Engineer: The target is diaminopimelate epimerase from Lachnospiraceae: MARQIIFHKYQGTENGFLIYDIRKNGGEMNDGLLHMIQSRNFGMDLDGILVGPYLIDGSLKMKLLDRQGNEVSMKKESADVPVSYMKEAGYLPGECPQMEQRPEKIYCWC

The starting binder is a nanobody: QVQLVESGGGLVQVGGSLRLSCVVSGSIGGINFLGWYRQAPGKRREMVADIVFTGGTFYAGSVKGRFTISRDNAKKTSYLQMNNVKPEDTGVYYCRLEESGDYWGQGTQVTVSS

Predicted complex (target, then binder):
Amino acid sequence: MARQIIFHKYQGTENGFLIYDIRKNGGEMNDGLLHMIQSRNFGMDLDGILVGPYLIDGSLKMKLLDRQGNEVSMKKESADVPVSYMKEAGYLPGECPQMEQRPEKIYCWC
Amino acid sequence: QVQLVESGGGLVQVGGSLRLSCVVSGSIGGINFLGWYRQAPGKRREMVADIVFTGGTFYAGSVKGRFTISRDNAKKTSYLQMNNVKPEDTGVYYCRLEESGDYWGQGTQVTVSS
């Protein structure tokens, strides 16, 4: 049975991310979705997949996964992307001074 | 000490409507989510709807367009308006507060009958 999965696509000058919002999709990232991502080209070179938001110790956080699904550290030059996404998506108040580019919403059938 | 009390559950006819309420006693601060989850017999507890402290709403695909979550921060209350209910909406509905801690209510039964 096909279901619609929402990803957000962020493409910066030196980096690109898929963003999987667990709240908008109603569930966690899983191996099936990872295999789907690995088998498709979303029109970009991926540095990783941001998954979340998670509420951890009173703060909202997103986890970065590599293409194999392993959690990895954010590069310093991309560290503002999760916060900017969370402000744009309405999880956090305020404006991100660095946010000049909005993530594009894309839909995939799974 | 945080406590969550659900109300409004019961028997509802297919296609009917029901409104659930969840009142939070105690202090709520900072970043938080108020949510509604449900569990049918033999199944995992699943997210139905979620609302973040800023007012953003999120829904399971199975309830989009039929259910509406809202919150009244002054009353520390979340509401789940269930419209056009279906047999598969039957289950125990739990209120959840997600903040620095994770708190659940005792659950309220919703039974959809034909």
């Amino acid at each position: 049975m096909a279901r619609q999965i929402i990803f957000h696509k962020y493409q910066g000058t030196e980096n690109g991310f898929l963003i999987y919002d667990i709240r908008k999709n109603g569930g966690e990232m899983n191996d099936g979705l990872l295999h789907m991502i690995q088998s498709r080209n979303f029109g970009m070179d991926l540095d990783g997949i941001l998954v979340g938001p998670y509420l951890i110790d009173g703060s909202l956080k997103m986890k970065l996964l590599d293409r194999q699904g392993n959690e990895v550290s954010m590069k310093k030059e991309s560290a503002d992307v999760p916060v900017s996404y969370m402000k744009e998506a309405g999880y956090l108040p305020g404006e991100c001074p660095q946010m000049e580019q909005r993530p594009e919403k894309i839909y995939c059938w799974c | 000490q945080v406590q969550l009390v659900e109300s409004g559950g019961g028997l509802v006819q297919v296609g009917g409507s029901l409104r659930l309420s969840c009142v939070v006693s105690g202090s709520i601060g900072g970043i938080n989510f108020l949510g509604w989850y449900r569990q049918a017999p033999g199944k995992r507890r699943e997210m139905v709807a979620d609302i973040v402290f800023t007012g953003g709403t999120f829904y399971a695909g199975s309830v989009k367009g039929r259910f509406t979550i809202s919150r009244d921060n002054a009353k520390k209350t979340s509401y789940l308006q269930m419209n056009n209910v279906k047999p598969e909406d039957t289950g125990v509905y739990y209120c959840r507060l997600e903040e620095s801690g994770d708190y659940w209510g005792q659950g309220t039964q919703v039974t959809v009958s034909s």

How does it sit?

Analyst: Numbered sequentially, not by an antibody scheme, its CDR1 puts I31 against target L55 and L60, and F33 against R23, L60 and Y91. In CDR2, V52 meets target Y91, F58 covers R23, K24 and Y91, and T54 touches L92 and hydrogen-bonds to the G90 backbone. Binder D50 in CDR2 and E98 in CDR3 form salt bridges with target R23, and E98 also touches L55. All structures and binding changes here are computed predictions, not observations.

Engineer: Would I31L with N32Q count as affinity-maturing?

Analyst: No, predicted affinity erodes sharply. In the starting template, I31 rests on target L55 and L60, while N32 only grazes L55. With the branch point moved and the amide lengthened, no reliable pose emerges, and neither substitution can be blamed alone.

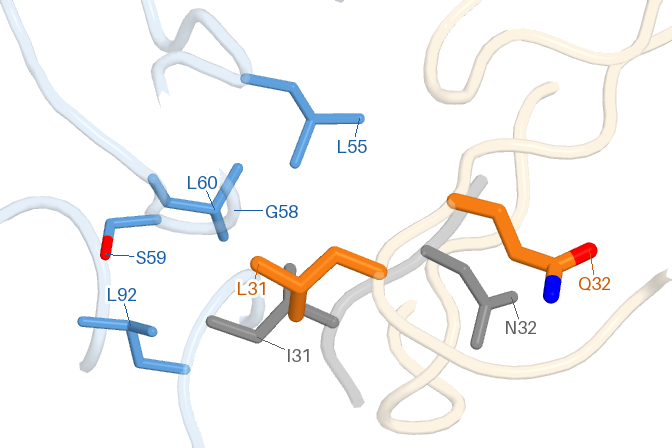
I31L and N32Q near target L55 and L60, with old side chains gray, new ones orange and target residues blue. The close-ups each come from a single predicted structure, whose polar contacts are dashed; a bond that most other predictions lack is treated as absent in the text.

Engineer: Categorise F33E: affinity-enhancing, affinity-reducing or affinity-neutral.

Analyst: Strongly affinity-reducing, by prediction. The ring lies against target R23, L60 and Y91, and the glutamate variant has no dependable pose. Although an acid could pair with arginine, burying its charge beside leucine and tyrosine is probably costly.

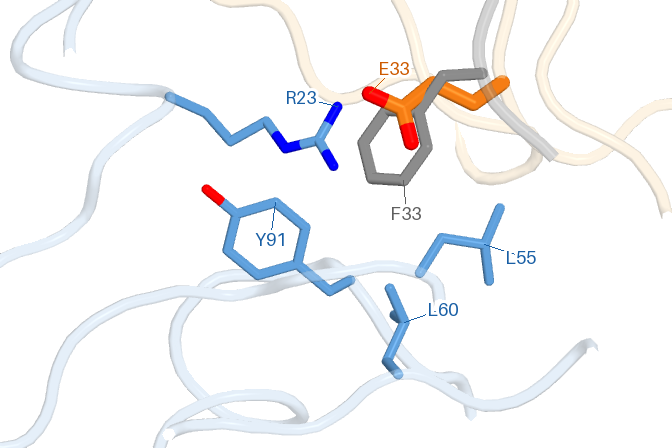
F33E laid onto the earlier pose, near target R23, L60 and Y91.

Engineer: True or false: I31V with F33V makes a weaker binder.

Analyst: False, it is predicted to be stronger, and becomes the template. V31 keeps target L55 and L60. V33 retains only R23, which binder framework residue M47 now also reaches. Smaller hydrophobic side chains may let the surfaces settle together better, though the credit belongs to the pair.

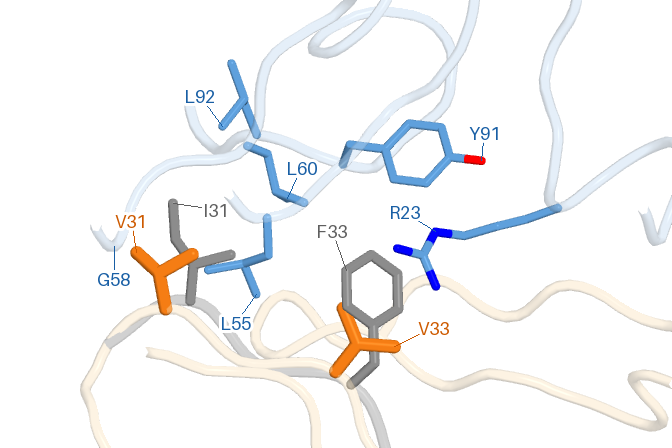
I31V and F33V near target R23, L55, L60 and Y91.

Engineer: Choose one label for F58T with E99W: beneficial, detrimental or neutral.

Analyst: Highly detrimental in the model. F58 spans target R23, K24 and Y91, whereas E99 in CDR3 just brushes L55. The variant cannot be placed with confidence. Losing the broad ring is a plausible cause, but the bulky tryptophan may contribute.

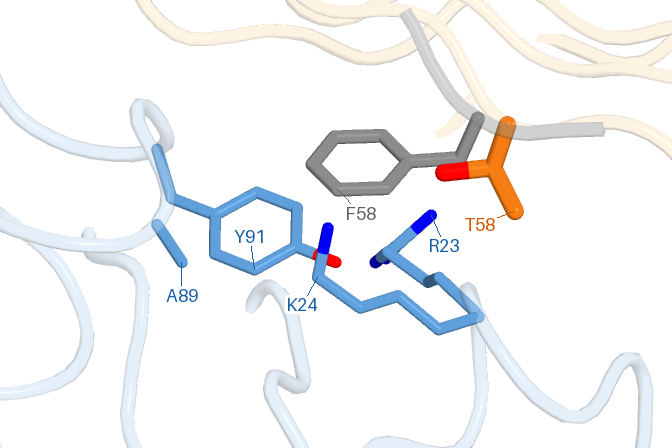
F58T near target R23, K24 and Y91.

Engineer: What consequence do V31W and V52W have for binding?

Analyst: It is expected to become far weaker. V31 sits against target L55 and L60, and V52 against Y91. No convincing pose remains with two tryptophans, which suggests that at least one site lacks room for an indole.

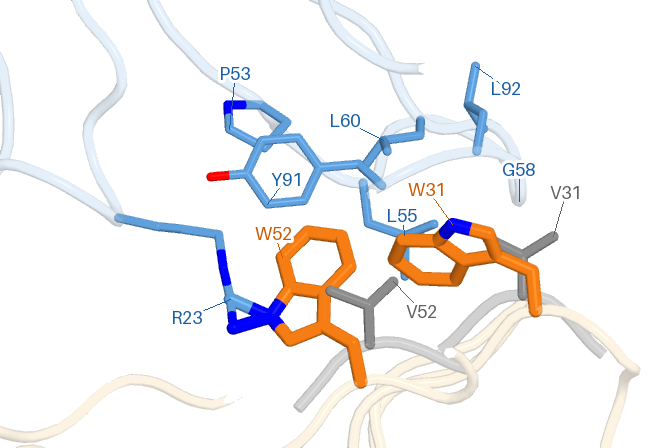
V31W and V52W near target L55, L60 and Y91.

Engineer: Would E99D mature affinity?

Analyst: Yes, predicted affinity improves, and D99 joins the template. Both acids barely reach target L55, so the contacts do not explain the gain. The substitution keeps the charge and shortens the side chain by one carbon.

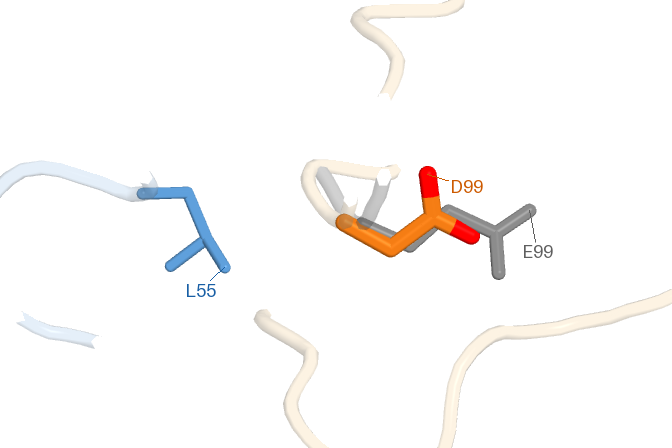
E99D near target L55.

Engineer: How would you categorise V33F with G56V?

Analyst: As affinity-reducing in the prediction. F33 extends beyond target R23 to L55, L60 and Y91, and V56 in CDR2 turns a glancing contact with G90 into packing. However, binder M47 loses target R23 and G26, and T54 loses P93. Local gains may come at the expense of fit elsewhere.

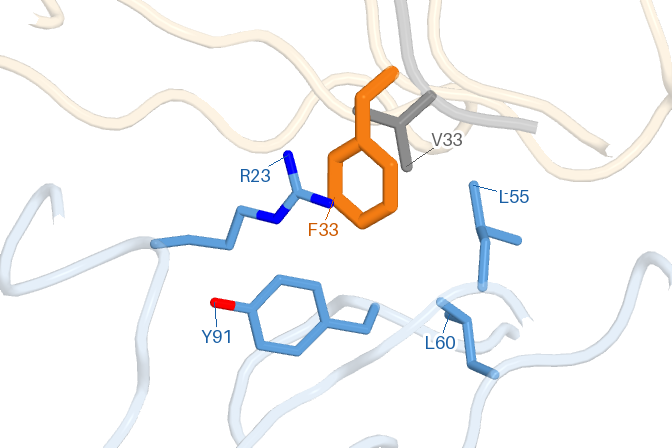
V33F near target R23, L55, L60 and Y91.

Engineer: True or false: V52N with T54I weakens binding.

Analyst: True, modelled binding is much weaker. In the template, V52 meets target Y91, while T54 hydrogen-bonds to G90 and touches L92 and P93. The variant adopts a different pose, with N52 bonded to the target's R23 backbone and I54 skimming G26. Isoleucine lacks a hydroxyl and asparagine is polar, so either could unsettle the original arrangement.

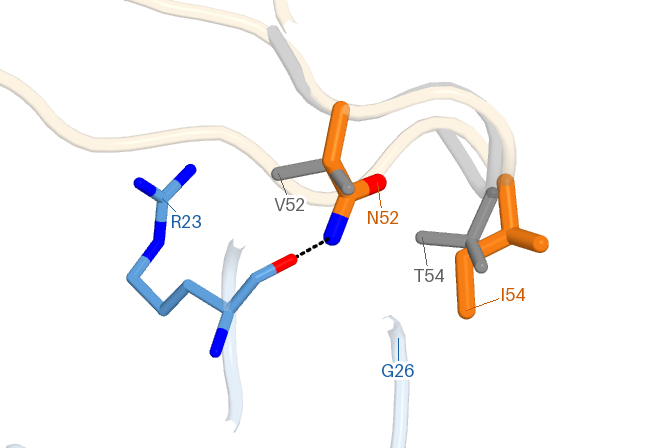
V52N and T54I near target R23 and G26, with the old binder laid onto the new pose.

Engineer: Is V31L with F58D beneficial, detrimental or neutral?

Analyst: Severely detrimental, as computed. Template V31 touches target L60, and F58 covers R23, K24 and Y91, but the variant has no trustworthy pose. Aspartate's attraction to the basic residues may not replace the ring's packing, although the larger leucine could also matter.

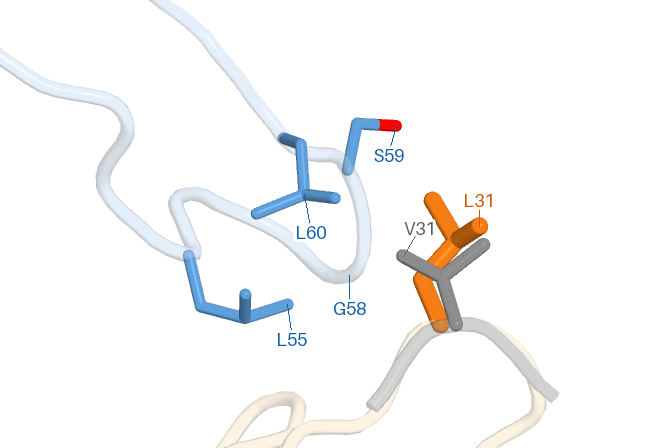
V31L laid onto the earlier pose, near target L55 and L60.

Engineer: What does T54Y do to binding?

Analyst: Predicted binding becomes far weaker. Threonine hydrogen-bonds to the target's G90 backbone and nestles against L92 and P93, while tyrosine leaves the pose unresolved. This step isolates position 54. Tyrosine has a hydroxyl too, but its ring probably holds it too far out and crowds the target loop.

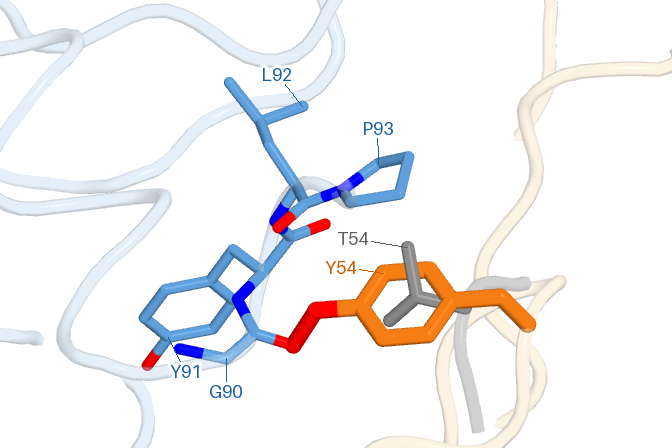
T54Y near target G90, Y91, L92 and P93.

Engineer: Would F58L with S100G be an affinity-maturing step?

Analyst: No, computed affinity falls steeply. F58 lies across target R23, K24 and Y91, and S100 in CDR3 hardly touches target G58. Afterwards there is no reliable placement. Leucine may be a poor substitute for a flat aromatic face, or glycine may loosen CDR3.

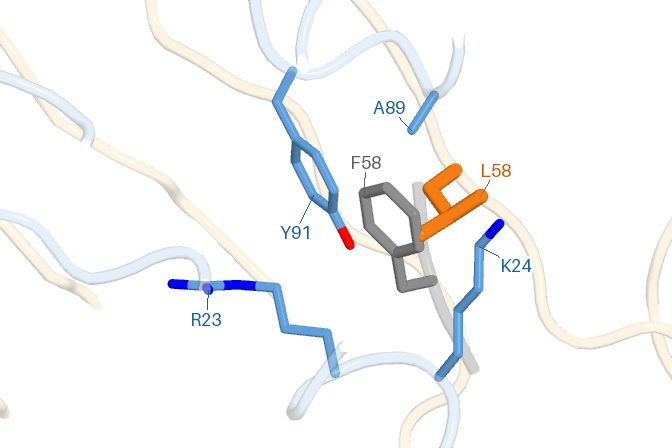
F58L near target R23, K24 and Y91.

Engineer: Which category does V33T fall into?

Analyst: Affinity-reducing, by a large predicted margin. Valine leans on target R23, and threonine yields no credible pose. They are nearly the same shape, with a hydroxyl replacing a methyl, so polarity is the likely problem, as with F33E.

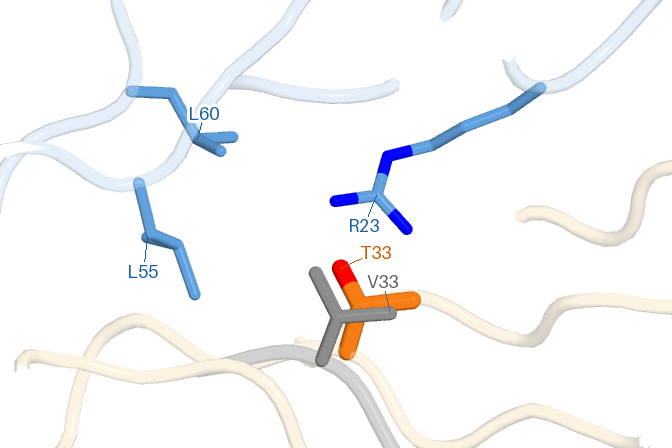
V33T near target R23, L55 and L60.

Engineer: True or false: D50S with G56V makes a weaker binder.

Analyst: False, predicted binding strengthens, and both enter the template. S50 gives up the salt bridge and only grazes target R23, V56 settles against G90, and binder T54 loses P93. The new packing may help, or removing a partly buried charge may. G56V also appears in the unfavorable pair with V33F, so its own contribution is uncertain.

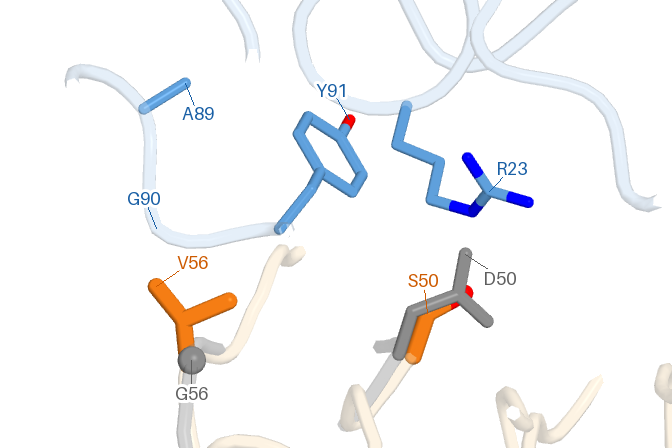
D50S and G56V near target R23 and G90.

Engineer: Which label fits V33F with F58M?

Analyst: Detrimental, according to the model. F33 again adds target L55, L60 and Y91, while M58 keeps R23 and Y91 but drops K24. Binder M47 also loses R23, and E98 its contact with L55. Flexible methionine seems to fill part of the ring's role, but either substitution could cause the decline.

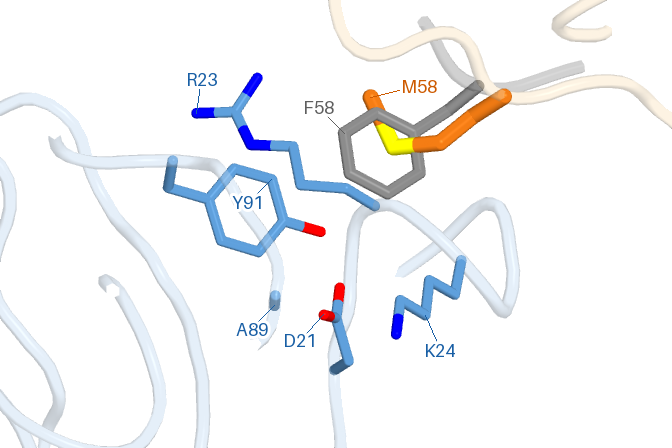
F58M near target R23, K24 and Y91.

Engineer: What follows for binding from V56Y with S100T?

Analyst: It is predicted to weaken greatly. Y56 reaches target A89 as well as G90, and T100, like serine, scarcely meets target G58. The pose shifts, separating binder M47 from R23, T54 from L92 and E98 from L55. Accommodating tyrosine may displace the binder, though this step does not isolate it.

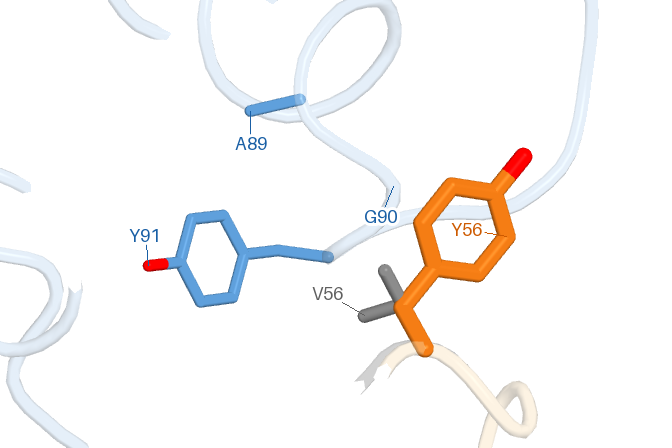
V56Y near target A89, G90 and Y91.

Engineer: Would V31I with V33F mature affinity?

Analyst: No, expected affinity erodes heavily. Restoring these starting residues adds target L55 at position 31, and L55, L60 and Y91 at 33. Yet binder M47 loses R23, T54 loses L92 and E98 loses L55. Every return to F33 coincides with M47 leaving R23, suggesting that the ring holds the framework away.

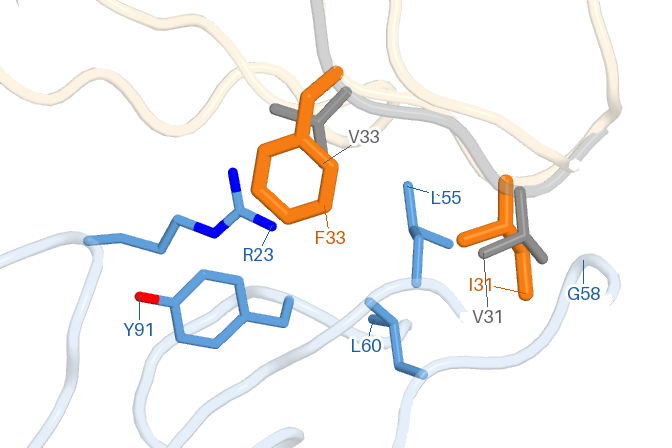
V31I and V33F near target R23, L55, L60 and Y91.

Engineer: Is S50E affinity-enhancing, affinity-reducing or affinity-neutral?

Analyst: About neutral in the prediction, so the template keeps serine. Glutamate turns a faint contact with target R23 into packing and a salt bridge. Meanwhile binder V33 and M47 both lose R23, and V33 picks up L55. The gains and losses appear to cancel.

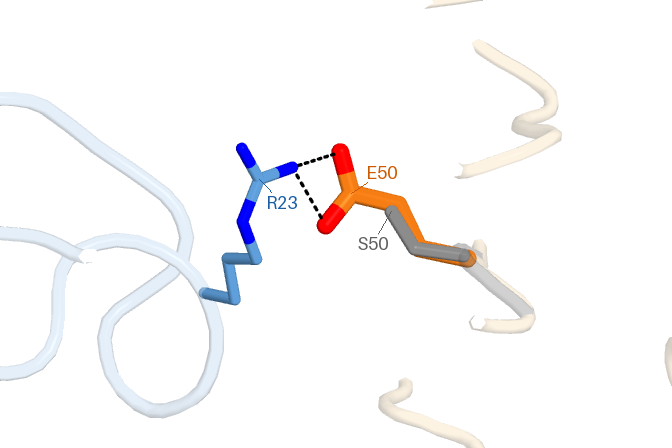
S50E near target R23.

Engineer: Which design comes out best overall?

Analyst: The one carrying I31V, F33V, D50S, G56V and E99D: QVQLVESGGGLVQVGGSLRLSCVVSGSIGGVNVLGWYRQAPGKRREMVASIVFTGVTFYAGSVKGRFTISRDNAKKTSYLQMNNVKPEDTGVYYCRLEDSGDYWGQGTQVTVSS

It is predicted to bind far better than the start, with a confidently modelled interface.

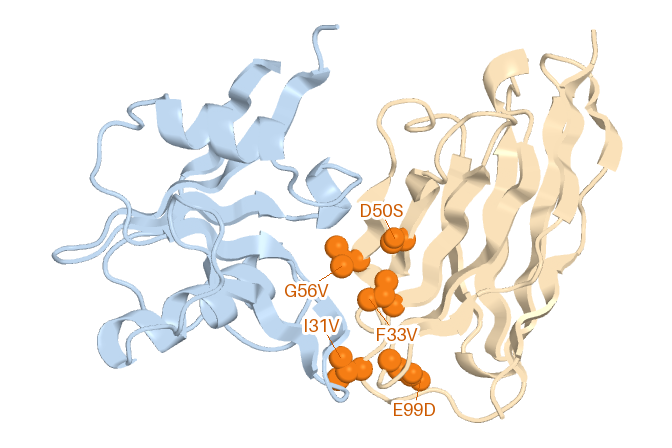
The final complex, with the target pale blue, the binder pale orange and side chains that differ from the start as orange spheres.

Engineer: What does this target want from a binder?

Analyst: The predictions favor compact, nonpolar packing, with binder V31 on target L60, V33 and M47 on R23, V52 on Y91 and V56 on G90. They favor an aromatic F58 across target R23, K24 and Y91, although it is only ever replaced alongside another substitution. Small, polar T54 supplies the hydrogen bond to the target's G90 backbone, with neighboring F53 resting on P93. Binder E98 keeps a salt bridge to target R23, a second one from position 50 brings no clear benefit, and aspartate is preferred to glutamate at 99.

They argue against polar side chains at binder position 33 and tyrosine at 54. Less directly, from paired substitutions, they disfavor large rings at 31, 33, 52 and 56. An extra contact seems worthwhile only when the rest of the interface stays seated.